Scientist: One lysine on a target helix sits between glutamates from the antibody's light chain. The target is the exodeoxyribonuclease 7 small subunit from Planococcaceae: MANEKQTFQTSINELEEIVQVLETGEVPLEDAIEMYKKGMKLSKFCHDQLTKAEEQLVSIMDDSGKEKPFEPTGEEGNKQ

The starting antibody Fv is: VH: QVQLQESGPGLVKPSQTLSLTCSFSGFKFPGSIIRIGWIRQPSGKGLEWLAYINSKDNKAYNPSLKSRLTISKDTSKNQVSLKITSVTAADTAVYFCARLLSDTMMYWGQGTLVTVSS VL: DIQMTQSTSSLSASVGDRVTITCRASQRLNENVAWYQQKPGKAVKLLIYYGEILGSGVPSRFSGSGSGTDYTLTISSLQQEDFATYFCQQQFSLPLTFGQGTKLEIK

Colleague: That is Lys41. Target residues go unprefixed, while H: and L: mark the heavy and light chains, each numbered sequentially. Every structure and change in binding here is computed, not measured. Each mutant is compared with the template, the best design so far.

Scientist: Does H: methionine 106 to lysine tend to improve or spoil binding?

Colleague: Neither, by prediction, so the template stays. Lysine keeps the packing on Glu34 and adds a salt bridge, but H:Lys28 loses its bridge to Glu26, perhaps cancelling the gain.

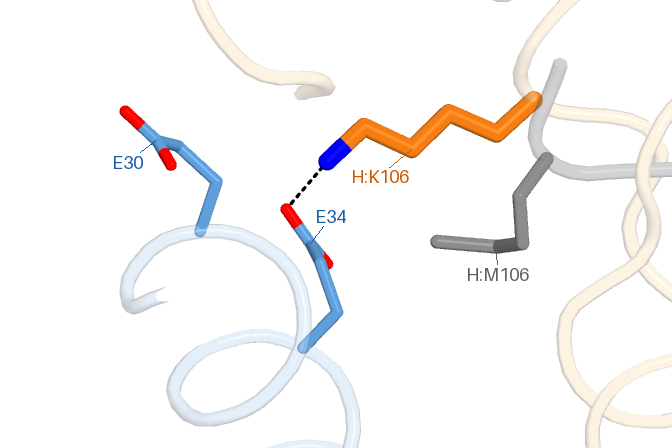
H: methionine 106 to lysine near Glu30 and Glu34, with the old side chain gray, the new orange and target residues blue. The close-ups each come from a single predicted structure, whose polar contacts are dashed; only those that persist from model to model count as bonds in the text.

Scientist: Is L: glycine 55 to lysine better, worse or a tie?

Colleague: Better, as modelled, and it becomes the template. Glycine only grazes Glu34, whereas lysine reaches from CDR-L2 to form a salt bridge with Glu30. Neighboring L:Ser56 gains hydrogen bonds to Glu34 and Lys37, which may also help.

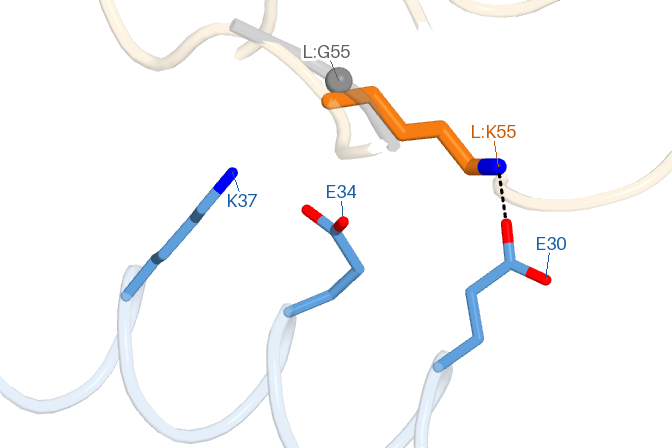
L: glycine 55 to lysine, with Glu30, Glu34 and Lys37.

Scientist: Would the antibody bind better or worse after H: leucine 101 to tyrosine?

Colleague: Worse, the prediction says. This CDR-H3 leucine rests against Met35 and Lys38. The larger ring may not fit, but the mutant cannot be placed reliably.

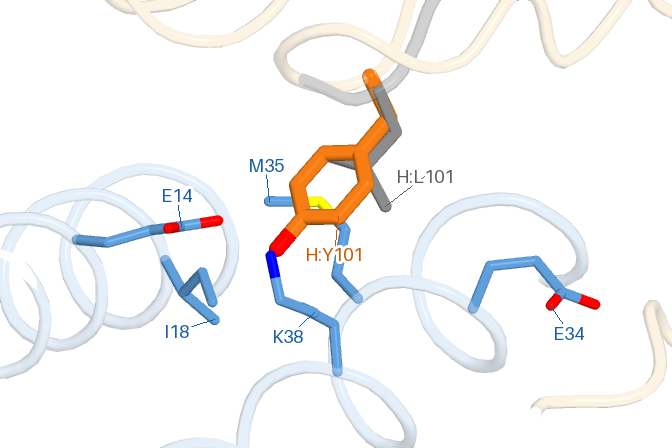
H: leucine 101 to tyrosine, with Glu34, Met35 and Lys38.

Scientist: Do H: isoleucine 33 to lysine, H: leucine 101 to glutamine and H: serine 102 to tyrosine together improve or spoil binding?

Colleague: They are predicted to spoil it. In the template, H:Ile33 and H:Leu101 cover Ile18 and Met35, while H:Ser102 hydrogen-bonds to Glu14 and Lys38. Polar replacements may suit that greasy patch poorly, but with no dependable pose, no single mutation takes the blame.

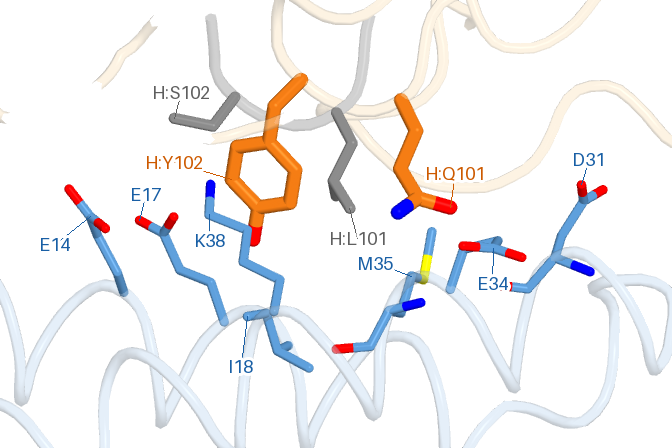
H: leucine 101 to glutamine and H: serine 102 to tyrosine, with Glu14, Met35 and Lys38.

Scientist: How would you tag H: serine 32 to tyrosine with H: arginine 99 to proline and L: tyrosine 49 to valine?

Colleague: A computed tie, so the template stands. The pose shifts, and H:Tyr32 trades serine's hydrogen bond to Glu17 for packing on Glu26, Val27 and Pro28. The other two positions release Asp31 and Glu34, while H:Arg35 gains a possibly compensating salt bridge to Glu17.

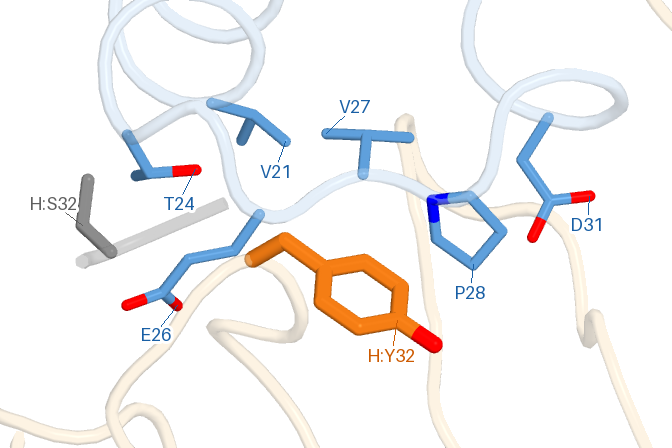
H: serine 32 to tyrosine near Glu26, Val27 and Pro28, with the old binder overlaid on the new pose.

Scientist: Would binding be better or worse after H: isoleucine 33 to valine?

Colleague: Neither, it is expected to be similar, and isoleucine stays. The smaller side chain still touches Ile18, exchanging Glu14 for Glu17.

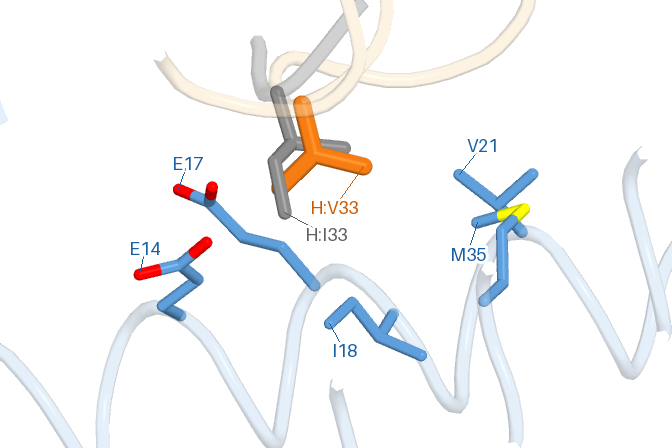
H: isoleucine 33 to valine, with Glu14, Glu17 and Ile18.

Scientist: Does H: tyrosine 107 to arginine help or hurt?

Colleague: It seems to do neither in the predictions, so tyrosine stays. The ring merely brushes Glu30 and Asp31, while arginine forms a salt bridge with Glu30. Such pairs often barely repay the cost of shedding water.

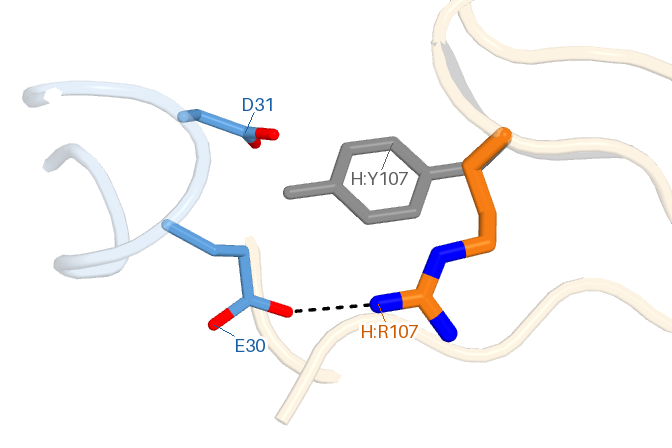
H: tyrosine 107 to arginine, with Glu30 and Asp31.

Scientist: Better, worse or tie for H: isoleucine 33 to leucine, H: tyrosine 107 to aspartate and L: phenylalanine 92 to asparagine?

Colleague: Worse, as computed, with no trustworthy pose. Of the original residues, only H:Ile33 makes firm contact, on Glu14 and Ile18. Aspartate might be repelled by Glu30 and Asp31, but the effects cannot be separated.

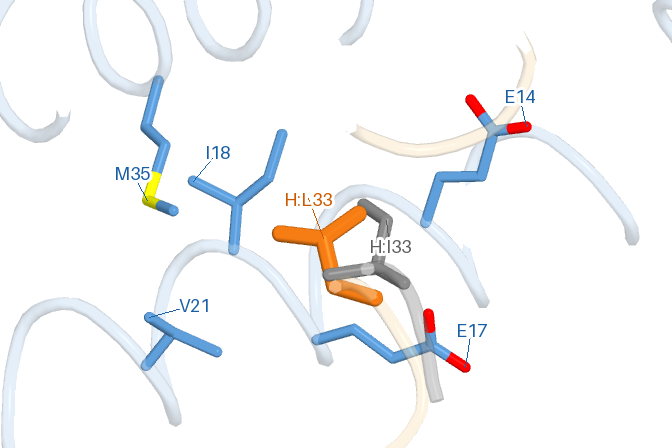
H: isoleucine 33 to leucine, with Glu14, Glu17 and Ile18.

Scientist: Would it bind better or worse with H: isoleucine 33 to valine, H: serine 102 to threonine and L: glutamate 52 to aspartate?

Colleague: Better, by prediction, and all three enter the template. Threonine keeps the hydrogen bond to Glu14 and adds packing there, though the bond to Lys38 goes. Valine moves onto Glu17, and aspartate preserves the Lys41 salt bridge. Valine alone ties, which points to the other mutations or the combination.

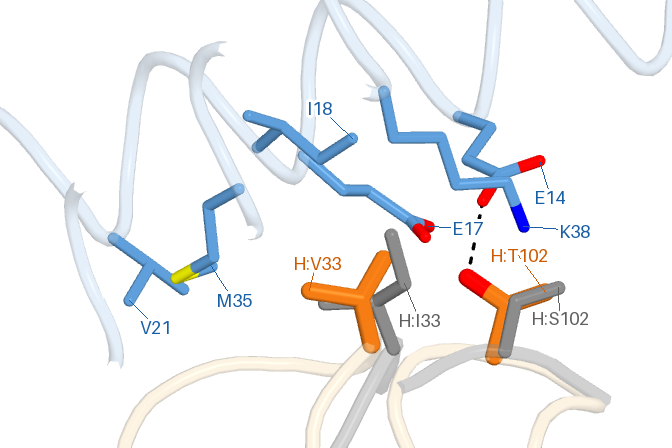
H: isoleucine 33 to valine and H: serine 102 to threonine, with Glu14, Glu17 and Lys38.

Scientist: Does L: tyrosine 50 to isoleucine tend to improve or spoil binding?

Colleague: It is predicted to spoil it badly. Tyrosine lies across Lys38, Lys41 and Leu42. Isoleucine keeps the lysines but misses Leu42, and H:Thr102 loses its hydrogen bond to Glu14. The ring's reach probably matters.

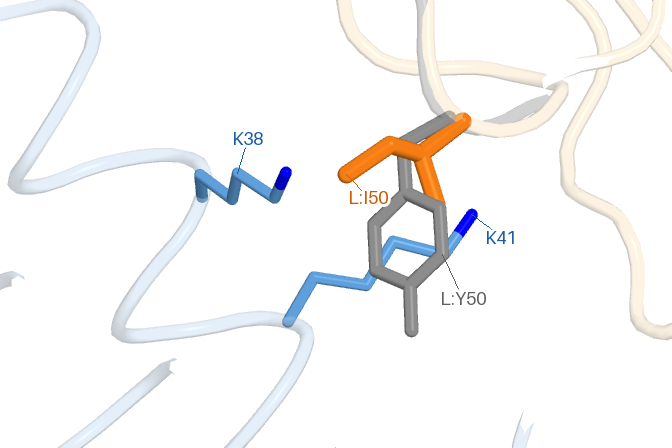
L: tyrosine 50 to isoleucine near Lys38 and Lys41, with the old binder overlaid on the new pose.

Scientist: Which tag fits L: tyrosine 49 to methionine?

Colleague: Far worse, as modelled. This framework tyrosine packs against Glu34 and hydrogen-bonds to its side chain and backbone. Methionine has no hydroxyl for that job, a plausible cause, though its placement is uncertain.

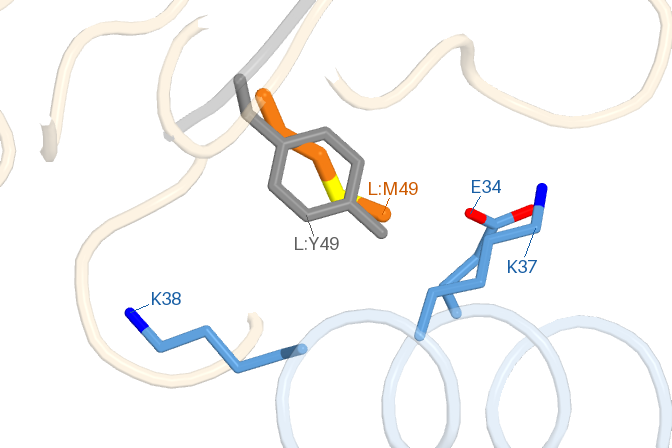
L: tyrosine 49 to methionine, with Glu34, Lys37 and Lys38.

Scientist: Better or worse after H: glycine 31 to isoleucine, H: threonine 102 to histidine and L: phenylalanine 92 to glutamine?

Colleague: Worse, the prediction suggests. Isoleucine firms up a faint contact with Val21, and glutamine lets go of Ala2. Histidine hydrogen-bonds to Glu17 and Lys38 instead of Glu14. The added contacts bring no net benefit, and the cause is not isolated.

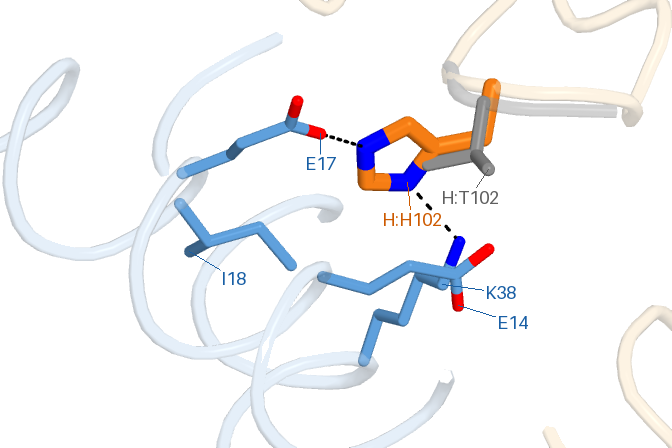
H: threonine 102 to histidine, with Glu14, Glu17, Ile18 and Lys38.

Scientist: Does H: threonine 102 to leucine improve or spoil binding?

Colleague: It spoils predicted binding severely. Leucine leans on Glu14 and Lys38 but cannot supply threonine's hydrogen bond, probably leaving the Glu14 carboxylate short of a partner.

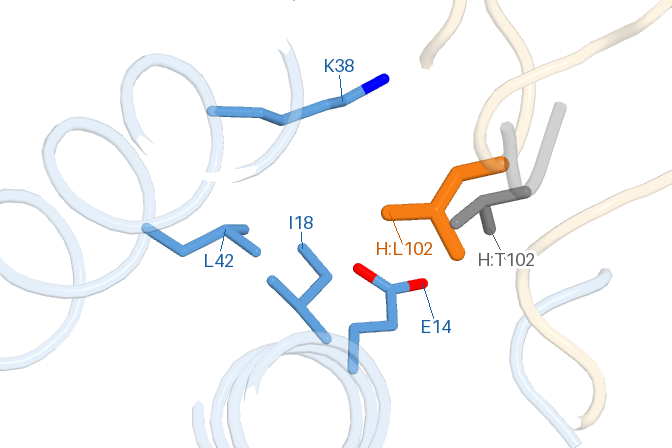
H: threonine 102 to leucine, with Glu14 and Lys38.

Scientist: Better, worse or tie for L: tyrosine 49 to tryptophan?

Colleague: Worse, as computed. Tryptophan still hydrogen-bonds to the Glu34 side chain, but not its backbone. The pose shifts, perhaps to fit the bigger ring, parting H:Thr102 from Glu14 and L:Asn30 from Phe45.

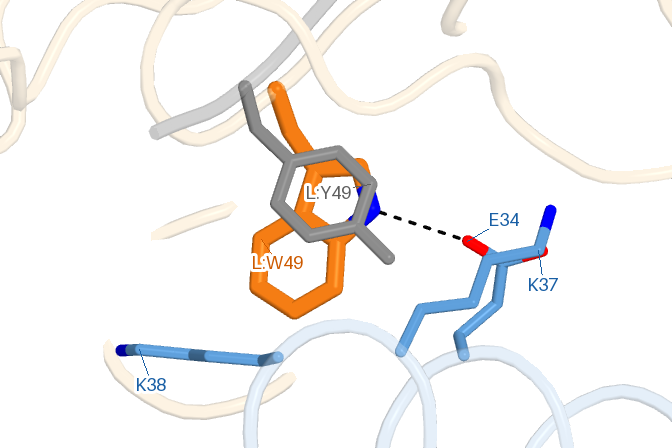
L: tyrosine 49 to tryptophan, with Glu34, Lys37 and Lys38.

Scientist: Would it bind better or worse after H: isoleucine 34 to leucine?

Colleague: Better, by prediction, and leucine joins the template. Isoleucine touches Met35, while leucine has no lasting target contact and H:Lys28 leaves Glu26. The contacts do not explain this gain.

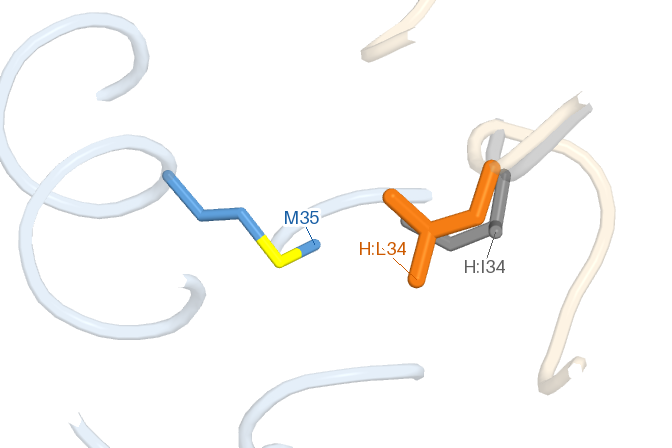
H: isoleucine 34 to leucine, with Met35.

Scientist: Does H: threonine 102 to serine help or hurt?

Colleague: It is expected to hurt. Serine keeps the hydrogen bond to Glu14 but loses the packing. Taken with the leucine mutant at this position, that suggests threonine's hydroxyl and methyl both count.

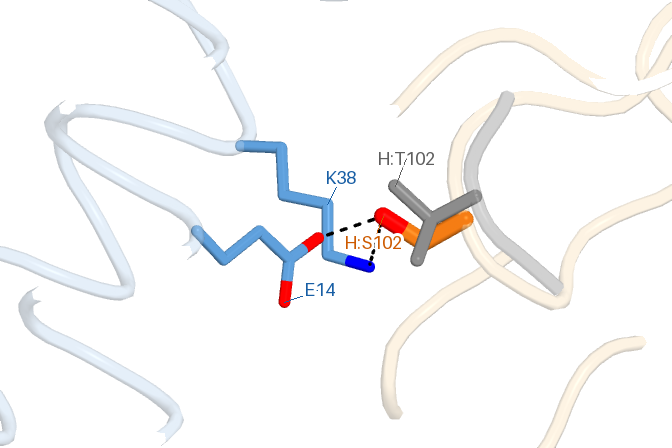
H: threonine 102 to serine, with Glu14 and Lys38.

Scientist: How would you tag L: leucine 54 to tyrosine?

Colleague: Worse, as modelled. Both residues hydrogen-bond to Lys37 through their own backbone, so the contacts leave the loss unexplained.

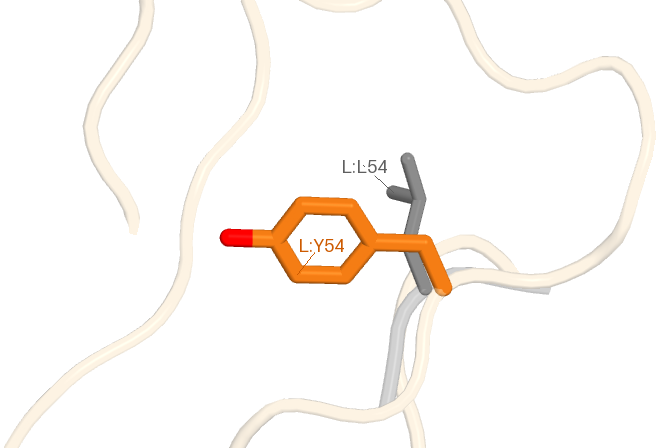
L: leucine 54 to tyrosine, with no target residue near enough to draw.

Scientist: Which design comes out best overall?

Colleague: The one carrying H:Val33, H:Leu34, H:Thr102, L:Asp52 and L:Lys55. It is predicted to bind far better than the start, with moderate confidence in its interface: VH: QVQLQESGPGLVKPSQTLSLTCSFSGFKFPGSVLRIGWIRQPSGKGLEWLAYINSKDNKAYNPSLKSRLTISKDTSKNQVSLKITSVTAADTAVYFCARLLTDTMMYWGQGTLVTVSS VL: DIQMTQSTSSLSASVGDRVTITCRASQRLNENVAWYQQKPGKAVKLLIYYGDILKSGVPSRFSGSGSGTDYTLTISSLQQEDFATYFCQQQFSLPLTFGQGTKLEIK

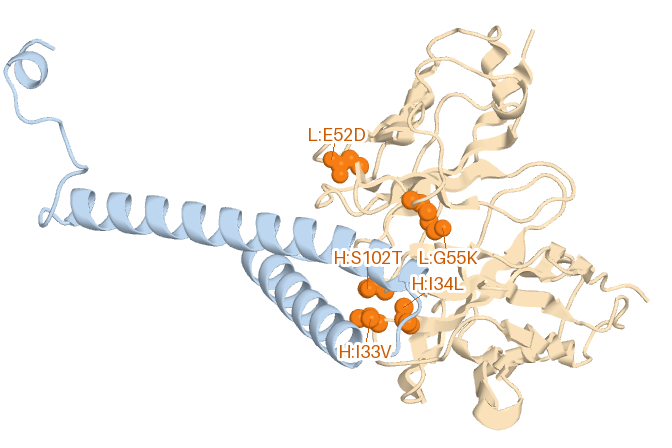
The final complex, with the target pale blue, the binder pale orange and side chains that differ from the start as orange spheres.

Scientist: What does this target want from a binder?

Colleague: The predictions favor L:Tyr49 hydrogen-bonding to Glu34, L:Tyr50 spanning Lys38, Lys41 and Leu42, and H:Thr102 offering Glu14 both a hydroxyl and packing. Around these, they favor leucine at H:101 against Met35, and accept valine or isoleucine at H:33, with acidic L:Glu31 and L:Asp52 pairing with Lys41. They also prefer L:Lys55 and H:Leu34, although neither holds a steady target contact in the final model.

They disfavor tyrosine at H:101 or L:54, leucine or serine at H:102, and the single replacements tried for L:Tyr49 and L:Tyr50. Losing L:Tyr49 is tolerated only alongside other mutations in a shifted pose. An extra salt bridge is no guarantee either, since those from H:106 and H:107 leave predicted binding about the same.